# A nanobody interface with a Providencia fimbrial chaperone

An arginine on a strand of the target, a fimbrial biogenesis chaperone from Providencia, offers the starting nanobody's CDR3 loop both backbone hydrogen bonds and a salt bridge. Beside it lies a patch of leucine, isoleucine and proline. All structures and outcomes described here are computed predictions, not measurements.

Target: MKKIFFSICICLFSISNISQASGISVGGTRFVYEENKREIDIPIFNSDKEKPFLIQSWVSPFNGEGKAPFIATPPLFRIEPDTNGSARISYIGEPINSNEEKIYLLNIKSIPPKNNSIENELQIIINSQFKLFFKVERY

Starting nanobody: QVQLAESGGGLVQPGGSLRLSCSASGGDEEIYQMGWYRQAPGKQRELVASIDIDDPDITNYADSVKGRFTISRDNVEKRVYLEMNNLKPEDTAVYYCNAMTIEEDYWGQGTQVTVSS

Numbering is sequential along each chain. Mutations always belong to the binder, and each mutant is built on and compared with the incumbent, the best design so far.

## CDR1 and CDR3 around the target's Leu54 and Arg78

In p.Tyr32Phe/p.Glu103Leu, the original tyrosine rests against the target's Leu54 and Ile111, while the glutamate grazes Pro52, Arg78 and Pro113. The mutant is predicted to weaken binding. Phenylalanine keeps the packing and leucine settles against both prolines, so the lost hydroxyl or charge may be responsible.

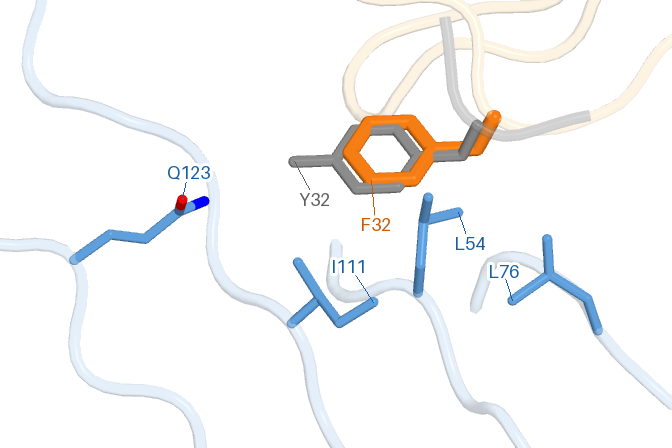
The p.Tyr32Phe mutation, old side chain gray and new orange, with target Leu54 and Ile111 in blue. Throughout, dashed lines are the polar contacts of just the one model drawn; some don't hold up in repeat predictions, and the text doesn't count them.

The pair p.Glu30Asp/p.Asp105Thr alters residues salt-bridged to the target's Lys114 and Arg78, respectively. It comes out behind in the prediction. The lysine bridge survives, but threonine offers Arg78 only a hydrogen bond, and binder Ile102 loses its backbone bond there, suggesting a looser hold on the arginine.

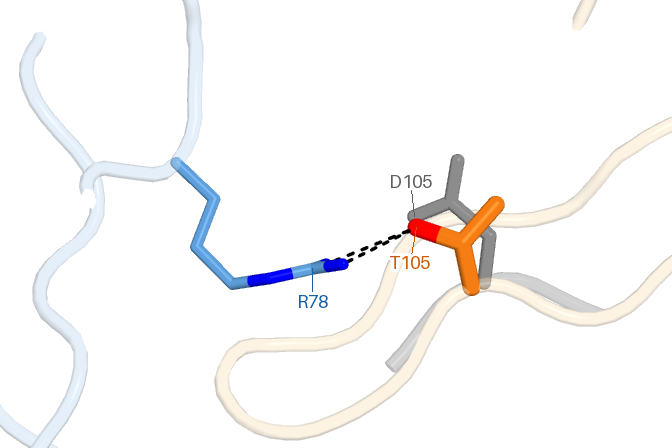
The p.Asp105Thr mutation beside target Arg78.

With p.Tyr32His/p.Thr101Asp, the ring covering target Leu54 and Ile111 changes alongside a threonine whose backbone bonds to Arg78. Predicted binding weakens sharply. These contacts all persist and do not explain the drop, though greater polarity near a hydrophobic patch might.

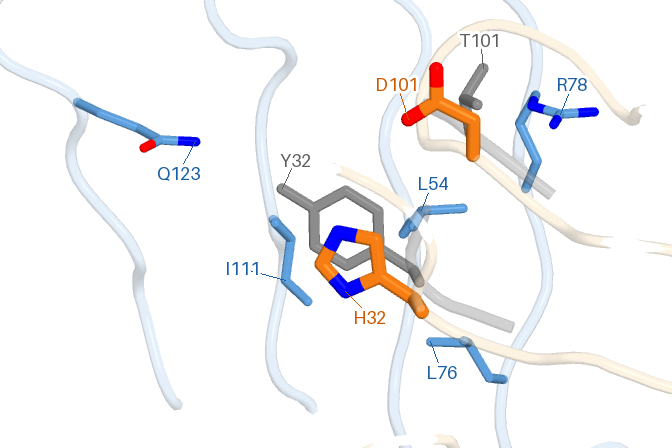
The p.Tyr32His/p.Thr101Asp pair with target Leu54, Arg78 and Ile111.

Mutant p.Tyr32Phe/p.Asp105Glu replaces that same tyrosine and the aspartate paired with target Arg78. It falls far behind in the prediction. Neither new residue can be placed reliably, so the cause remains unresolved.

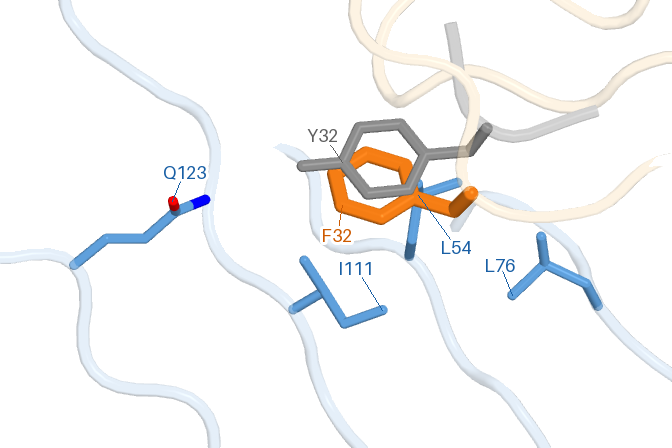
The p.Tyr32Phe mutation near target Leu54, Ile111 and Gln123.

In p.Ile53Ser/p.Ile102Leu, the first isoleucine has no stable partner, whereas the second lies against target Leu54, Ile111, Pro112 and Pro113 and bonds through its backbone to Arg78. Binding is predicted to weaken greatly. Leucine retains the packing but loses the bond, perhaps because its different branching shifts the loop.

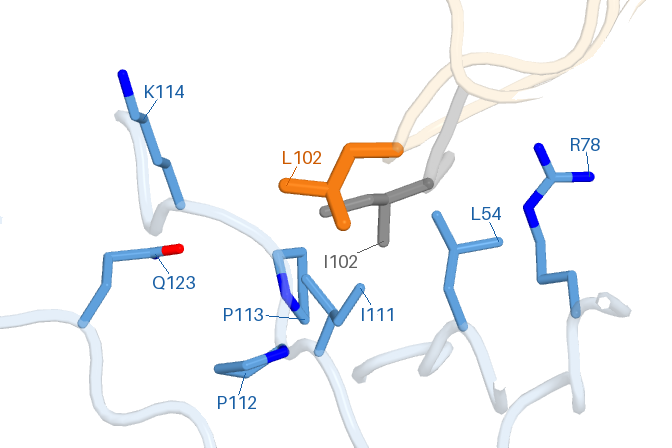
The p.Ile102Leu mutation among target Leu54, Arg78, Ile111 and Pro113.

## CDR3 and CDR2 from the target's Arg78 to Pro75

Both residues changed by p.Glu104Gln/p.Asp105Glu engage target Arg78, the first by its backbone and the second by a salt bridge. The prediction puts this mutant far behind. Glutamine only brushes the arginine, and the new glutamate finds no lasting contact. Binder Glu103 gains a backbone bond to the arginine as Thr101 loses its own, suggesting a displaced loop.

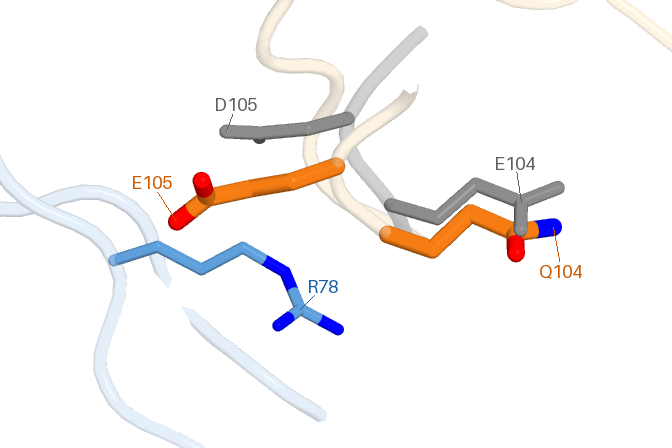
The p.Glu104Gln/p.Asp105Glu pair beside target Arg78.

Mutant p.Ile58Lys/p.Thr101Ser exchanges an isoleucine resting on target Pro75 and a threonine backbone-bonded to Arg78. Weaker binding is predicted. Lysine merely skims target Gln56 and Trp58, while serine keeps the bond. The binder's Gln33 gains a hydrogen bond, and its Asp52 packing, with target Leu76, apparently too little to offset losing the proline contact and the backbone bonds of binder Ile102 and Glu104.

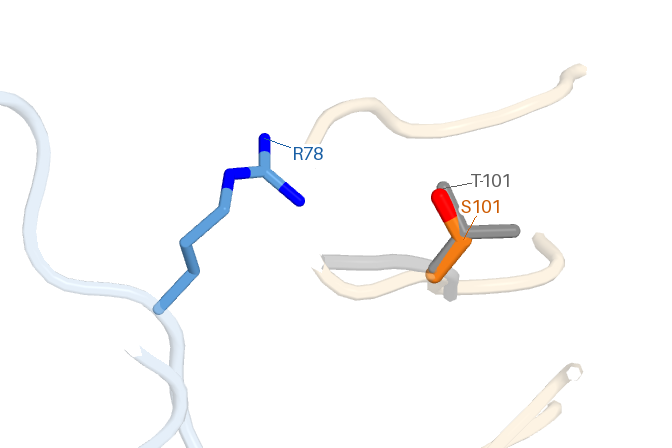
The p.Thr101Ser mutation next to target Arg78.

On its own, p.Asp105Tyr replaces the carboxylate paired with target Arg78 by a bulky, neutral ring. It is predicted to weaken binding severely. The tyrosine's placement is uncertain, but the result suggests that a compact acid suits this position.

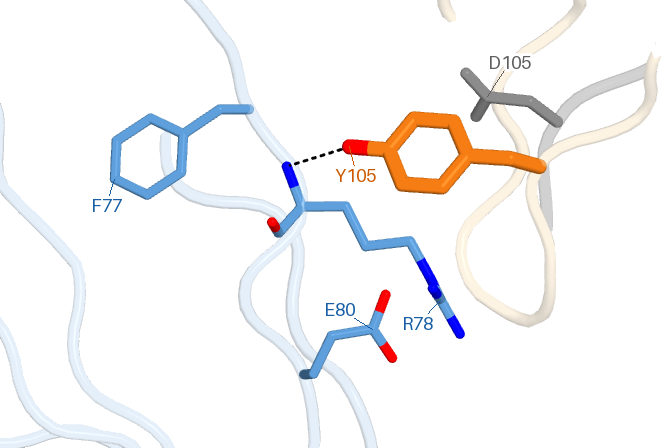
The p.Asp105Tyr mutation with target Phe77, Arg78 and Glu80.

The pair p.Thr101Val/p.Ile102Val alters residues backbone-bonded to target Arg78, the isoleucine also filling the patch around Leu54. This mutant comes out ahead in the prediction and becomes the incumbent. The bonds remain, and binder Val102 trades target Ile111 for Phe53 while keeping Leu54, Pro112 and Pro113. Beta-branched valines may support an extended backbone, although neither can be credited alone.

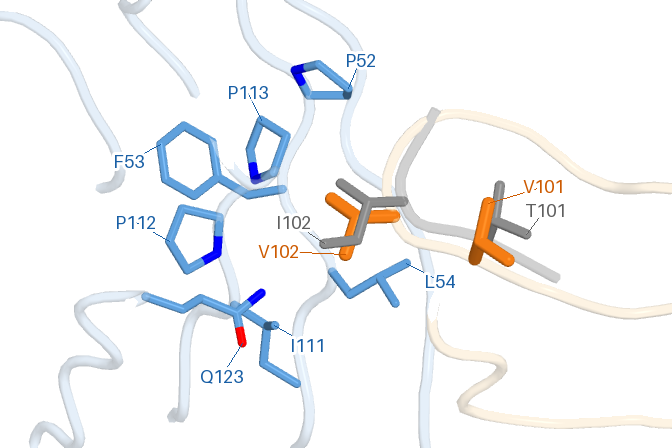
The p.Thr101Val/p.Ile102Val pair with target Phe53, Leu54, Pro112 and Pro113.

## The hydrophobic patch and its rim

In p.Asp52Thr/p.Met100Phe, the aspartate lightly touches target Gln56, and the methionine spans Leu54 and Leu76. Modelled binding weakens markedly. Neither replacement has a dependable position; possibly a rigid ring cannot fit where flexible methionine does.

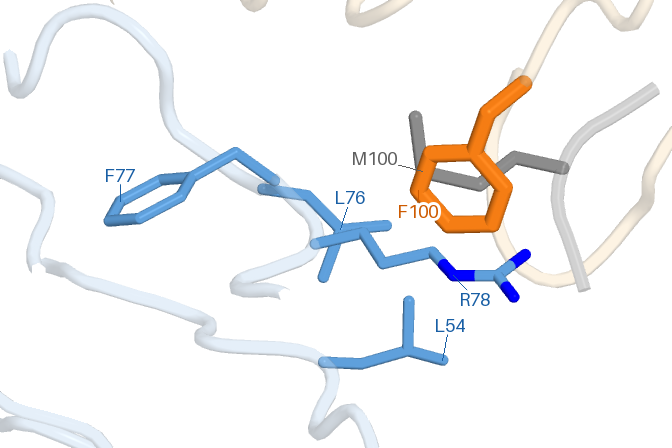
The p.Met100Phe mutation near target Leu54 and Leu76.

Mutant p.Glu30Asp/p.Ile58Thr changes a glutamate now scarcely reaching target Lys114 and the isoleucine on Pro75. The prediction is essentially level, and the incumbent stays. Aspartate forms a salt bridge with Lys114, while threonine keeps the proline contact and hydrogen-bonds to target Lys67, which also pairs with binder Asp55. The cost of shedding water may cancel these polar gains.

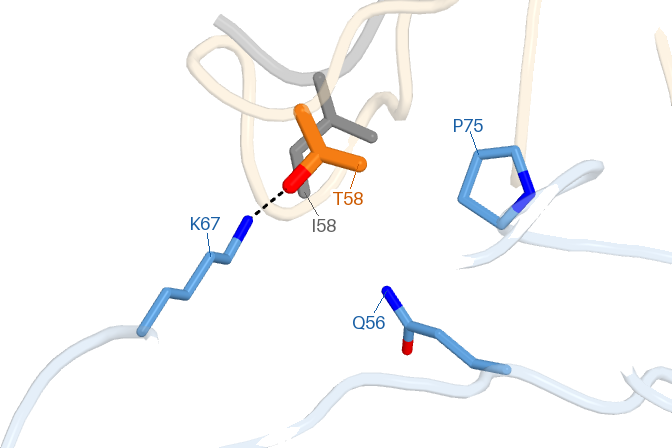
The p.Ile58Thr mutation with target Lys67 and Pro75.

The mutation p.Val102Leu enlarges a side chain nestled against target Phe53, Leu54, Pro112 and Pro113. It comes out far behind in the prediction. Leucine swaps Phe53 for Ile111 and this time retains the Arg78 backbone bond, so side-chain shape seems a likelier problem than hydrogen bonding.

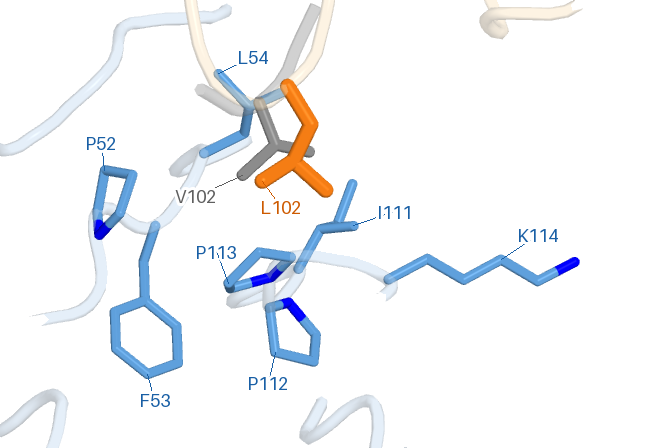
The p.Val102Leu mutation among target Phe53, Leu54 and Ile111.

With p.Glu30Phe/p.Tyr32Gly, the glutamate grazing target Lys114 and the tyrosine covering Leu54 and Ile111 are both replaced. Much weaker binding is predicted. Phenylalanine reaches Ile111, but glycine hardly meets Leu54 or Leu76. Binder Asp28 gains contact with target Lys114, and binder Asn60 leaves target Pro75. The new ring probably cannot make up for the missing one.

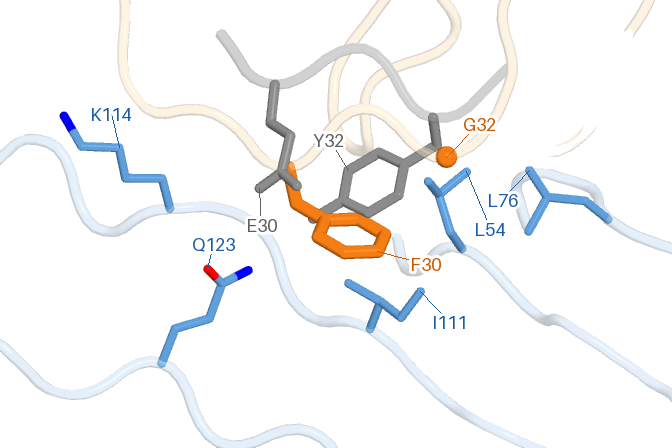
The p.Glu30Phe/p.Tyr32Gly pair with target Leu54, Ile111 and Lys114.

## Acidic positions in CDR2 and CDR3

In p.Asp54Glu/p.Glu104Arg, the aspartate lacks a steady partner, and the glutamate bonds through its backbone to target Arg78. The pair is predicted to strengthen binding and is carried forward. Contacts at both positions are unchanged and offer no explanation; reduced charge repulsion within the acidic CDR3 is one possibility.

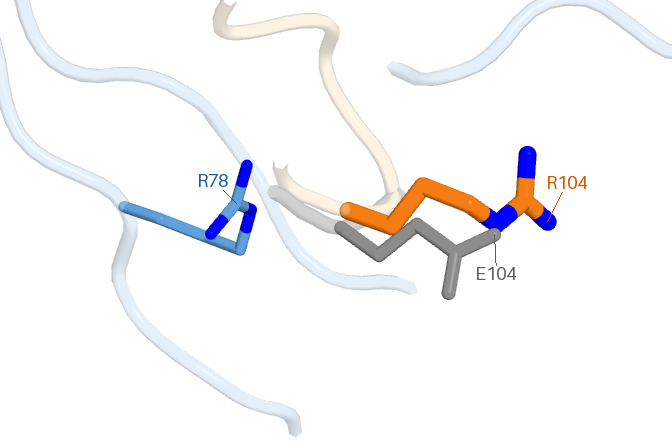
The p.Glu104Arg mutation beside target Arg78.

The mutation p.Asp52Leu removes an aspartate that, in this incumbent, hydrogen-bonds to target Gln56. It comes out ahead in the prediction and is retained. Leucine lies against Gln56 and Pro75, suggesting that nonpolar coverage is worth more here than the hydrogen bond.

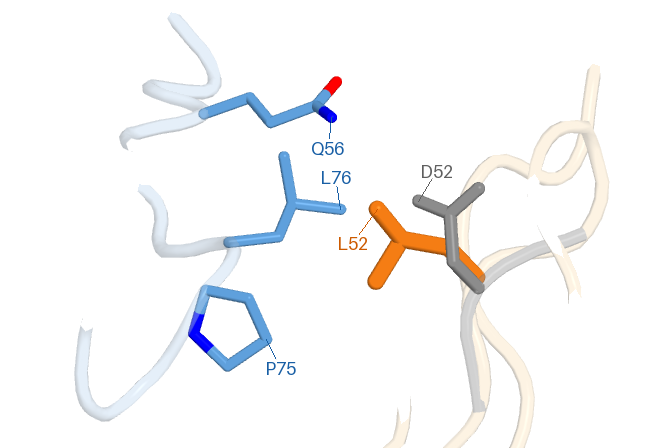
The p.Asp52Leu mutation with target Gln56, Pro75 and Leu76.

## The assembled interface

The best design overall carries p.Asp52Leu/p.Asp54Glu/p.Thr101Val/p.Ile102Val/p.Glu104Arg. It comes out far ahead of the starting nanobody in the prediction, with a confidently modelled interface.

Final nanobody: QVQLAESGGGLVQPGGSLRLSCSASGGDEEIYQMGWYRQAPGKQRELVASILIEDPDITNYADSVKGRFTISRDNVEKRVYLEMNNLKPEDTAVYYCNAMVVERDYWGQGTQVTVSS

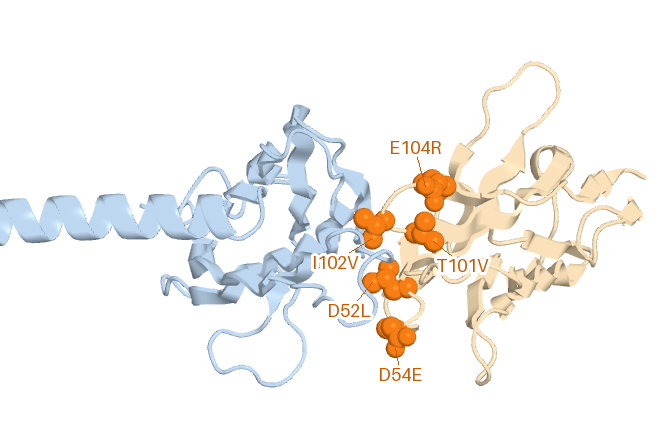
The final complex, target pale blue and binder pale orange, with side chains that differ from the start as orange spheres.

The predictions favor a binder that holds target Arg78 through backbone bonds from positions 101, 102 and 104 and a salt bridge from Asp105. They favor valines at 101 and 102, tested together, and accept arginine at 104. The binder's Tyr32 and Met100 cover the patch around target Leu54, while its Leu52, Ile58 and Asn60 gather on target Pro75.

The clearest things to avoid are leucine at binder position 102 and tyrosine at 105. Paired mutations also argue, less directly, against threonine or glutamate at 105 and against replacing Tyr32 or Met100. Extra polar contacts at the rim bring no evident predicted gain.